# An antibody Fv against an integron gene cassette protein

An isoleucine in a β-strand was the most distinctive residue of this site, offering both a hydrophobic side chain to pack against and backbone groups to hydrogen-bond with. It belonged to an integron gene cassette protein from Actinomycetes, and the binder was an antibody Fv. All structures here were predicted, and each outcome was computed from the modelled interface rather than measured.

Target sequence, possibly a single domain: MTSDTRLADCLRDHAAGGYPVTHVVESVCDCGGREFRVAVDDTEGWAERFCVACESITAIADSAEHWDDAEPGECECPCGGATFAAAVGFALHADGEVGWVSLGLRCLTDDTVGVYTDWKIDYLPSRHLLDRA

Starting Fv: VH: DVQLQESGPSLVKPSQTLSLTCSVTGDSITRKAWSWIRKFPGNRLEYMGYVNSDGLSYYNPSLKSRISITRDTSKNQYYLDLNSVTTEDTATYYCANVLGTYWGQGTLVTVSA VL: DIVLTQSPATLSVTPGNSVSLSCRASQSVSDSLHWYQQKSHESPRLLIKYATTLMSGIPSRFSGSGSGTDFTLSINSVETEDFGMYFCQQFLLDSITFGGGTKLEIK

Modelled complex:
């Protein structure tokens, strides 16, 4: 088991709609791969990942449920790198349902970390999103 | 050892829907993303779209109004439907994974009255 | 749309000589530029992914270079089996296009 402490700390320091991130889940492909290319729609709250190892393309969090309106763009680090470790920060309501989702990426070229997008979850049920990092 | 095979009609009339099947063996189609690509007379390739690991599809914007790519995980197959075809849709159609390490043999589809 | 322009359209070469094939993108594709070979009556074969990574089973006389918008496929000491069509392809998650191809033929 590997923990990406810098990425997790970056997400926990992020003010997701003014709420603390209480839960960080690293993105791990079903094949075990942890290196991704990533696309986001930073206006619609949408993200997907491409696993470099097995080429699986998977929606992050609730993005599969809101597919039709997305205008995605592939993420690139300021250094020009396009391959990342990824993690999702969740801000939970008191009842344990998800209120906000934040996508954190660490560039595998220069180790720069950042939050690339976040969005509100305003519907129920939402606990299953914890399994969709 | 992943293998892909296209099947479907070789002749379609104008205005009809072209429907093709790709049968995948050697891996579950839920573990990768899968594409349709066509080669026109004159050796021009066009990327048509893919279905991702969650069953959601990307489409080439030039085809978006008339294309559908879907899958059936119980049969380990994915499909191309291209509506309202014209003679300009005559091409060899290939199924492949998204970065093209595995390809089917291709199937020529002719659109003719 | 990202347009890939391949040049030359046709390249005639005597076996044993070396060649370079060009692919230019209308905007940056980072390193997500991939090269395919297609011989007559065959499906395309991936030669190089991510601009420079030679695929398993592809002879070492093939190599790729470039990033951003300008990319090159090089073949050192062309062999008779190398004649055919060569295509570049860019693959961003939101845009996937092929170049128009370069035909490599015997001089």
């Amino acid at each position: 088991m590997t923990s990406d402490t810098r990425l997790a700390d970056c997400l926990r320091d992020h003010a997701a709609g003014g709420y603390p991130v209480t839960h960080v889940v690293e993105s791990v492909c079903d094949c075990g791969g942890r290196e991704f290319r990533v696309a986001v729609d930073d206006t619609e709250g949408w993200a997907e990942r491409f696993c470099v190892a097995c080429e699986s393309i998977t929606a992050i969090a609730d993005s599969a449920e809101h597919w039709d309106d997305a205008e995605p763009g592939e993420c690139e680090c300021p250094c020009g790198g396009a391959t990342f470790a990824a993690a999702v920060g969740f801000a939970l309501h008191a009842d344990g349902e998800v209120g906000w989702v934040s996508l954190g990426l660490r560039c595998l070229t220069d180790d720069t970390v950042g939050v690339y997008t976040d969005w509100k979850i305003d519907y129920l049920p939402s606990r299953h999103l914890l399994d969709r990092a | 050892d992943v293998q892909l095979q296209e099947s479907g009609p070789s002749l379609v009339k104008p205005s009809q829907t072209l429907s093709l099947t790709c049968s995948v063996t050697g891996d579950s189609i839920t573990r990768k993303a899968w594409s349709w690509i066509r080669k026109f007379p004159g050796n021009r390739l066009e990327y048509m779209g893919y279905v991702n690991s969650d069953g959601l599809s990307y489409y080439n914007p030039s085809l978006k109004s008339r294309i559908s790519i879907t899958r059936d995980t119980s049969k380990n197959q994915y499909y191309l439907d291209l509506n309202s075809v014209t003679t300009e849709d005559t091409a060899t159609y290939y199924c492949a994974n998204v970065l093209g390490t595995y390809w089917g043999q291709g199937t020529l589809v002719t659109v003719s009255a | 749309d990202i347009v890939l322009t391949q040049s030359p359209a046709t390249l005639s070469v005597t076996p044993g000589n070396s060649v370079s094939l060009s692919c230019r993108a209308s905007q940056s594709v980072s390193d997500s530029l991939h090269w395919y070979q297609q011989k007559s009556h065959e499906s395309p074969r991936l030669l190089i992914k991510y601009a420079t990574t030679l695929m398993s089973g592809i002879p070492s006389r093939f190599s790729g270079s470039g990033s951003g918008t300008d990319f090159t496929l090089s073949i050192n000491s062309v062999e008779t089996e190398d004649f055919g069509m060569y295509f570049c392809q860019q693959f961003l998650l939101d845009s996937i296009t092929f170049g128009g191809g370069t035909k490599l033929e015997i001089k």

H: and L: mark the binder's heavy and light chains, and target residues have no prefix. Numbering is sequential along each chain rather than by an antibody scheme.

In the starting model, the heavy chain gathered around that isoleucine, I57, and reached helical residues A64 and W67. The light chain covered R37, V38, A39 and F50 on the strands, along with a loop carrying P72 and E74. Each variant was made from the baseline, the best design up to that point, and compared with it.

## 1. H:L99F

H:L99, in CDR-H3, packed against E55. Its replacement by phenylalanine was predicted to be strongly deleterious, and the starting design remained the baseline. The variant could not be placed reliably on the target, so there were no new contacts to inspect. A rigid ring may have been too bulky for the space beside E55.

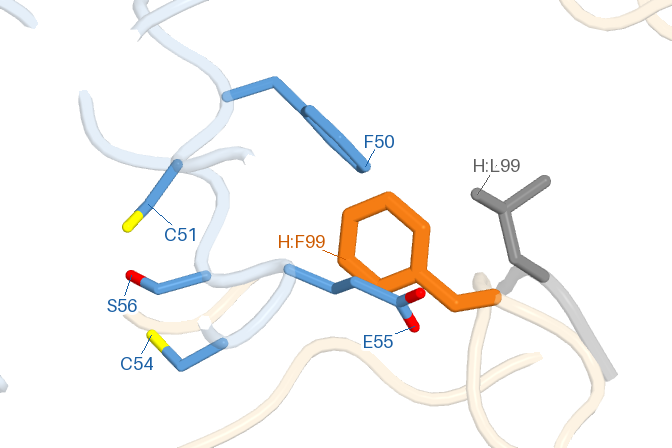
H:L99F laid onto the earlier design's pose near F50, C54 and E55, with the old side chain gray, the new one orange and target residues blue. Each close-up shows one of several predicted models, with close polar atoms joined by dashes; the text counts only contacts that most of the models share.

## 2. H:D54Q/L:D94S

H:D54, in CDR-H2, packed on T58 and hydrogen-bonded to the A59 backbone. L:D94, in CDR-L3, lay against P72, close to the like charge of E74. Together the replacements were predicted to be beneficial, and both entered the baseline.

H:Q54 kept the aspartate's contacts and added packing on A59, while L:S94 stayed on P72 without the repulsion. Nearby, L:D31 formed a salt bridge with R37, L:L92 reached E74 and L:L93 reached E48, although L:F91 lost its backbone hydrogen bond to R37. Shedding negative charge against an acidic target plausibly helped, but neither replacement was tested alone.

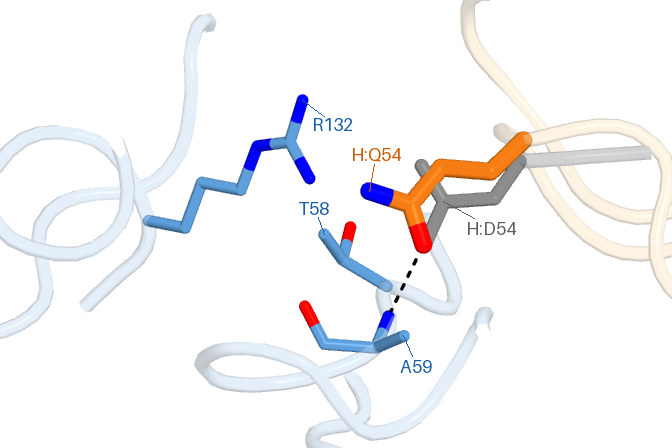
H:D54Q with target residues T58, A59 and R132.

## 3. H:L56F/L:Y50S

H:L56, in CDR-H2, rested on A64 and W67, and L:Y50, in CDR-L2, packed on R37. The pair proved strongly deleterious in the prediction and was discarded. No dependable pose emerged. Phenylalanine could have crowded the helical patch, or serine could have left R37 without an aromatic partner, and this variant could not separate the two.

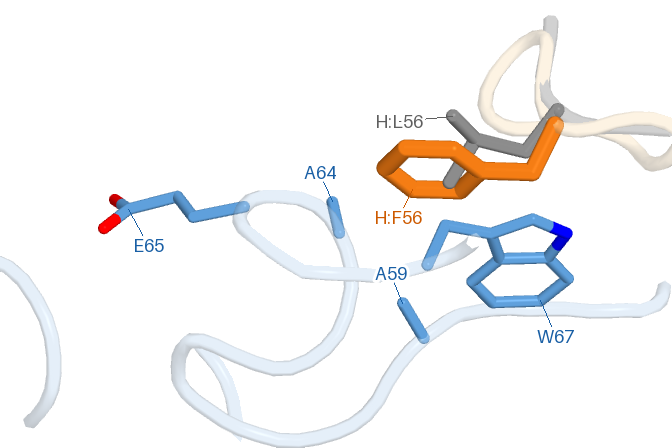
H:L56F laid onto the earlier design's pose beside A59, A64 and W67.

## 4. H:N52Q

H:N52, in CDR-H2, packed on I57. Lengthening it to glutamine was predicted to be neutral, so asparagine stayed. The longer amide kept that packing, hydrogen-bonded to the I57 backbone and touched W67. The extra contacts may only have offset the cost of ordering a more flexible side chain.

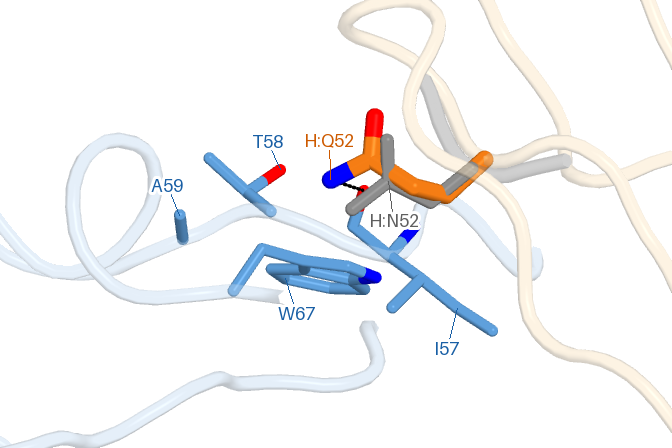
H:N52Q with I57, T58, A59 and W67.

## 5. H:A33H

The methyl group of H:A33, in CDR-H1, sat against I57. Histidine here was predicted to be strongly deleterious and was not kept. The model gave no trustworthy arrangement of the complex. The likeliest reading was steric, since an imidazole needs much more room than an alanine already touching the target.

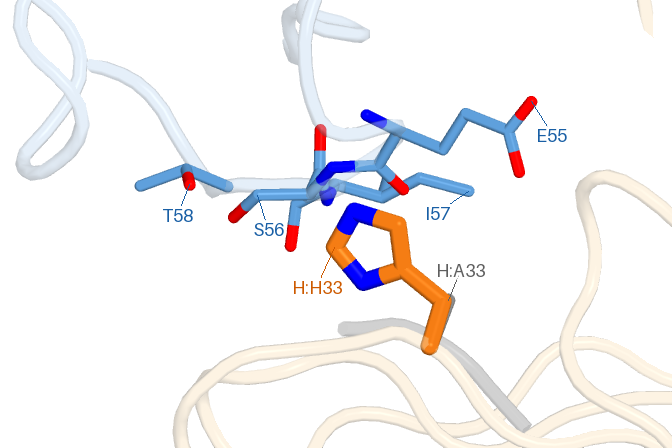
H:A33H laid onto the earlier design's pose near E55, S56 and I57.

## 6. H:N52S

This variant shortened H:N52, whose contact was with I57. The predicted effect was neutral, leaving the baseline unchanged. Serine still packed on I57, while neighbouring H:S53 traded its hydrogen bond to S56 for simple packing. With both a longer and a shorter polar residue tolerated, the position seemed undemanding about length.

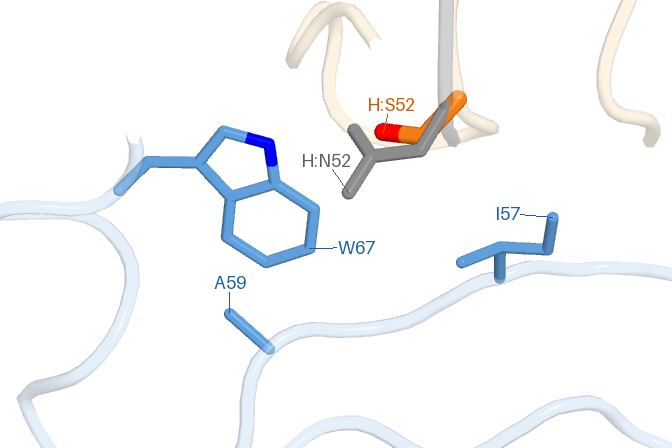
H:N52S with I57, A59 and W67.

## 7. H:S53T

H:S53, in CDR-H2, hydrogen-bonded to S56 and engaged the I57 backbone through both its own backbone and its side chain. Threonine was predicted to be beneficial and was carried forward.

H:T53 preserved the bonds to I57 and packed on S56 instead of hydrogen-bonding to it. Threonine retains the hydroxyl and adds a methyl, and its β-branching favors an extended backbone. Better packing or a steadier pairing with the target strand could therefore have explained the gain.

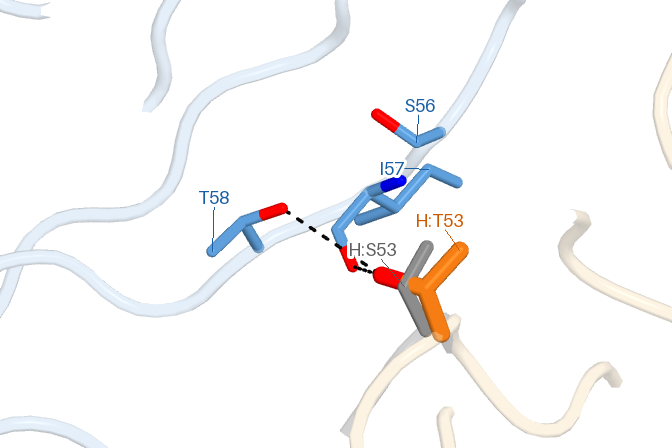
H:S53T with S56, I57 and T58.

## 8. H:L56W/H:N97K

H:L56 packed on A64 and W67, while H:N97, in CDR-H3, only grazed E55. The combination was predicted to be strongly deleterious and was dropped. With no reliable pose, there was no evidence that lysine paired with E55. Both variants with an aromatic at H:56 had now fared badly, which suggested limited room, but each carried a second replacement that could have been responsible.

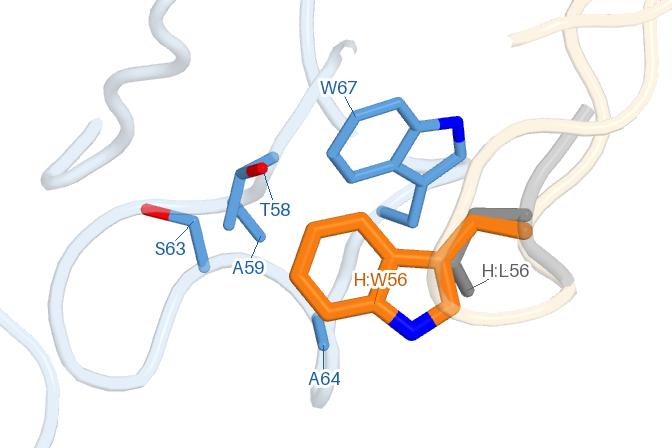
H:L56W laid onto the earlier design's pose near S63, A64 and W67.

## 9. H:A33S/L:L93Y

H:A33 touched I57. L:L93, in CDR-L3, nestled among V38, A39, E48, F50, I57 and E74, with a backbone hydrogen bond to E74. A strongly deleterious effect was predicted, and neither replacement was retained.

H:S33 kept its packing and added a hydrogen bond to the I57 backbone. L:Y93 reached P72 but lost I57 and E74, including the backbone bond. New contacts from H:R31 to S56 and L:F91 to I57 came with losses from L:S30 to G80, L:L92 to E74 and L:S94 to P72. Tyrosine may have pushed CDR-L3 out of position, though a cost from the serine could not be excluded.

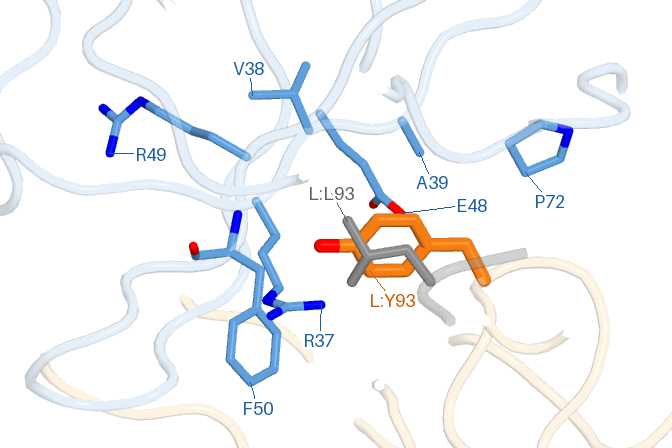
L:L93Y with R37, V38, A39, E48, F50 and P72.

## 10. L:L93I

Here L:L93 alone was replaced, in its pocket between V38, A39, F50, I57 and the glutamates E48 and E74. Even its isomer was predicted to be deleterious, and leucine stayed. Isoleucine kept the backbone bond to E74 but no longer packed on I57 or E74. Branching nearer the backbone apparently filled the pocket less well, so shape seemed to matter as well as hydrophobicity.

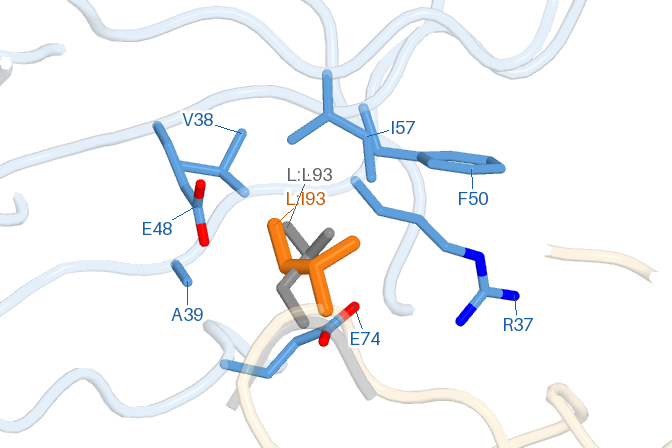
L:L93I with V38, A39, E48, F50, I57 and E74.

## 11. L:L93K

The same leucine, with its hydrophobic partners and flanking glutamates, became lysine. The prediction was strongly deleterious, and the baseline stood. The complex had no credible pose. Despite the nearby acids, a charged, unbranched side chain was probably a poor match for V38, A39, F50 and I57.

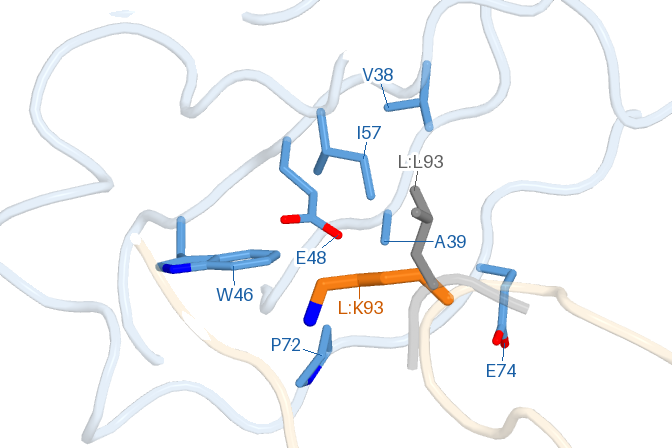
L:L93K with V38, A39, E48, I57 and E74.

## 12. L:F91L

L:F91, in CDR-L3, packed against F50 of the target. Leucine was predicted to be deleterious and was set aside. It lost F50 and made only glancing contact with R37. The smaller aliphatic side chain presumably lacked the reach and flat face of the ring.

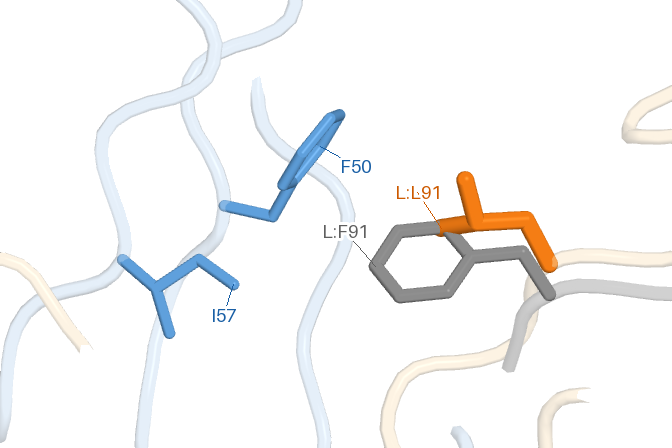
L:F91L with F50 and I57.

## 13. L:S32G/L:F91I

L:S32, in CDR-L1, lightly brushed R37, and L:F91 lay on F50. This pair was predicted to be strongly deleterious, so both original residues remained. No convincing pose was obtained. Losing the ring was a plausible cause, as in variant 12, and glycine may also have loosened CDR-L1, but their shares were unresolved.

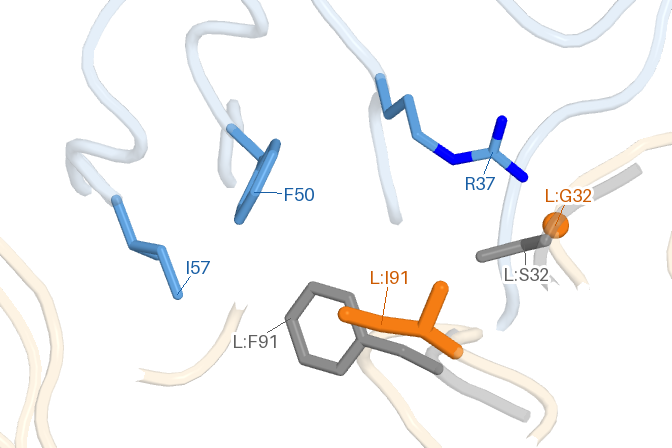
L:F91I and L:S32G with R37, F50 and I57.

## 14. H:Y58H

H:Y58, in CDR-H2, had no consistent contact with the target. Its replacement by histidine was predicted to be beneficial, giving a new baseline.

H:H58 packed on W46, E48 and W67 and hydrogen-bonded to E48. H:N52 also gained a hydrogen bond to E48, and H:T53 packed on I57, while L:L93 gave up its E48 contact. The compact imidazole seemed well suited to this patch, being flat enough to lie against tryptophans and able to donate a hydrogen bond to a carboxylate.

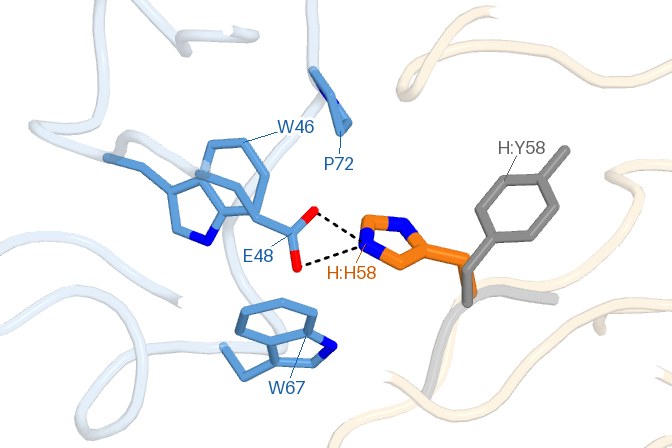
H:Y58H with W46, E48, W67 and P72.

## 15. H:Y50S

H:Y50, in CDR-H2, packed on I57. Cutting it back to serine was predicted to be strongly deleterious, and tyrosine was retained. Serine made no persistent target contact, and H:T53 and H:V98 also lost their packing on I57. The ring probably supported the whole enclosure around that isoleucine.

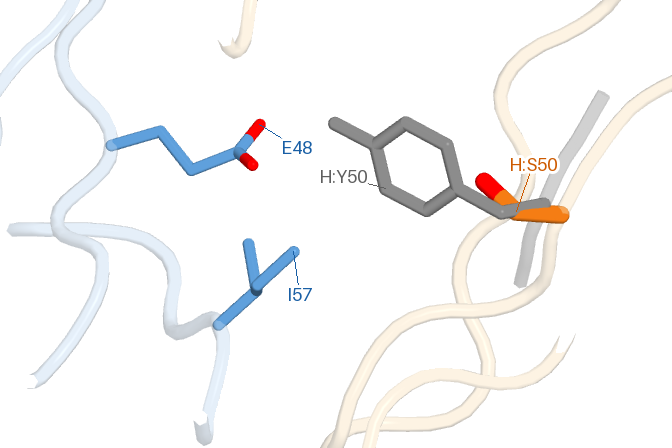
H:Y50S with E48 and I57.

## 16. H:N52Q

Glutamine was tried again at H:N52, which now hydrogen-bonded to E48 as well as packing on I57. The predicted result was again neutral, and the baseline was unchanged. H:Q52 kept both interactions and added the I57 backbone bond and W67 contact, while H:H58 stopped packing on E48. Once more, the extra contacts brought no clear gain.

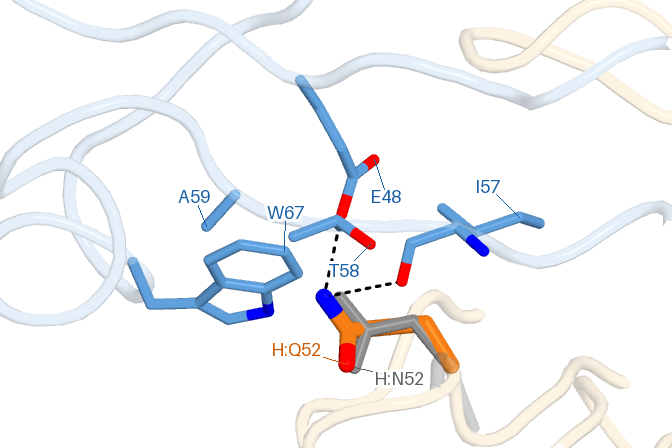
H:N52Q with E48, I57, A59 and W67.

## 17. L:L92S

L:L92, in CDR-L3, packed on E74. Serine was predicted to be neutral and was not adopted. It still touched E74, although L:Y50 lost its packing on R37 and L:S94 its backbone bond to E74. The contacts did not explain why those losses were tolerated, but a large hydrophobic side chain seemed unnecessary here.

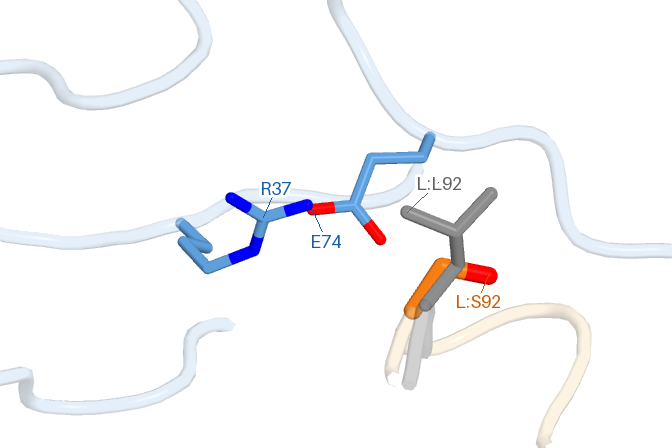
L:L92S with R37 and E74.

## The final design

The best design was variant 14, carrying H:S53T/H:D54Q/H:Y58H/L:D94S. It was predicted to be far better than the start, with a confidently modelled interface.

Final Fv: VH: DVQLQESGPSLVKPSQTLSLTCSVTGDSITRKAWSWIRKFPGNRLEYMGYVNTQGLSHYNPSLKSRISITRDTSKNQYYLDLNSVTTEDTATYYCANVLGTYWGQGTLVTVSA VL: DIVLTQSPATLSVTPGNSVSLSCRASQSVSDSLHWYQQKSHESPRLLIKYATTLMSGIPSRFSGSGSGTDFTLSINSVETEDFGMYFCQQFLLSSITFGGGTKLEIK

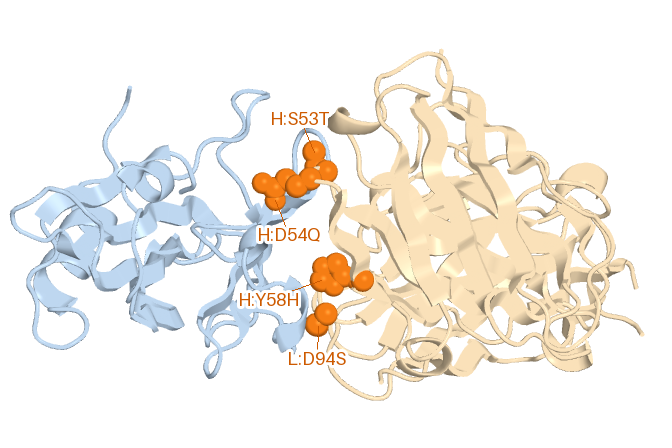
The whole final complex, with the target pale blue, the binder pale orange and side chains that differ from the start as orange spheres.

## What this target wants from a binder

The predictions favored a close enclosure of I57, with a small residue at H:33, the tyrosine ring at H:50 and threonine at H:53 hydrogen-bonding to the strand backbone. On the light chain, they favored leucine at L:93 for the V38/A39/F50/I57 pocket and phenylalanine at L:91 against F50.

Around this core, the best model used histidine at H:58 to engage W46, E48 and W67, and L:D31 to pair with R37. Uncharged polar residues at H:54 and L:94 were favored as a pair, meeting A59 and the E74 loop. H:52 tolerated polar side chains of different lengths, and L:92 accepted serine.

The predictions argued against bulky rings at H:33 and H:99, against trimming H:Y50 or L:F91, and against lysine or even isoleucine at L:93. Aromatics at H:56 and L:93 also looked unfavorable, though they were tried only alongside other replacements.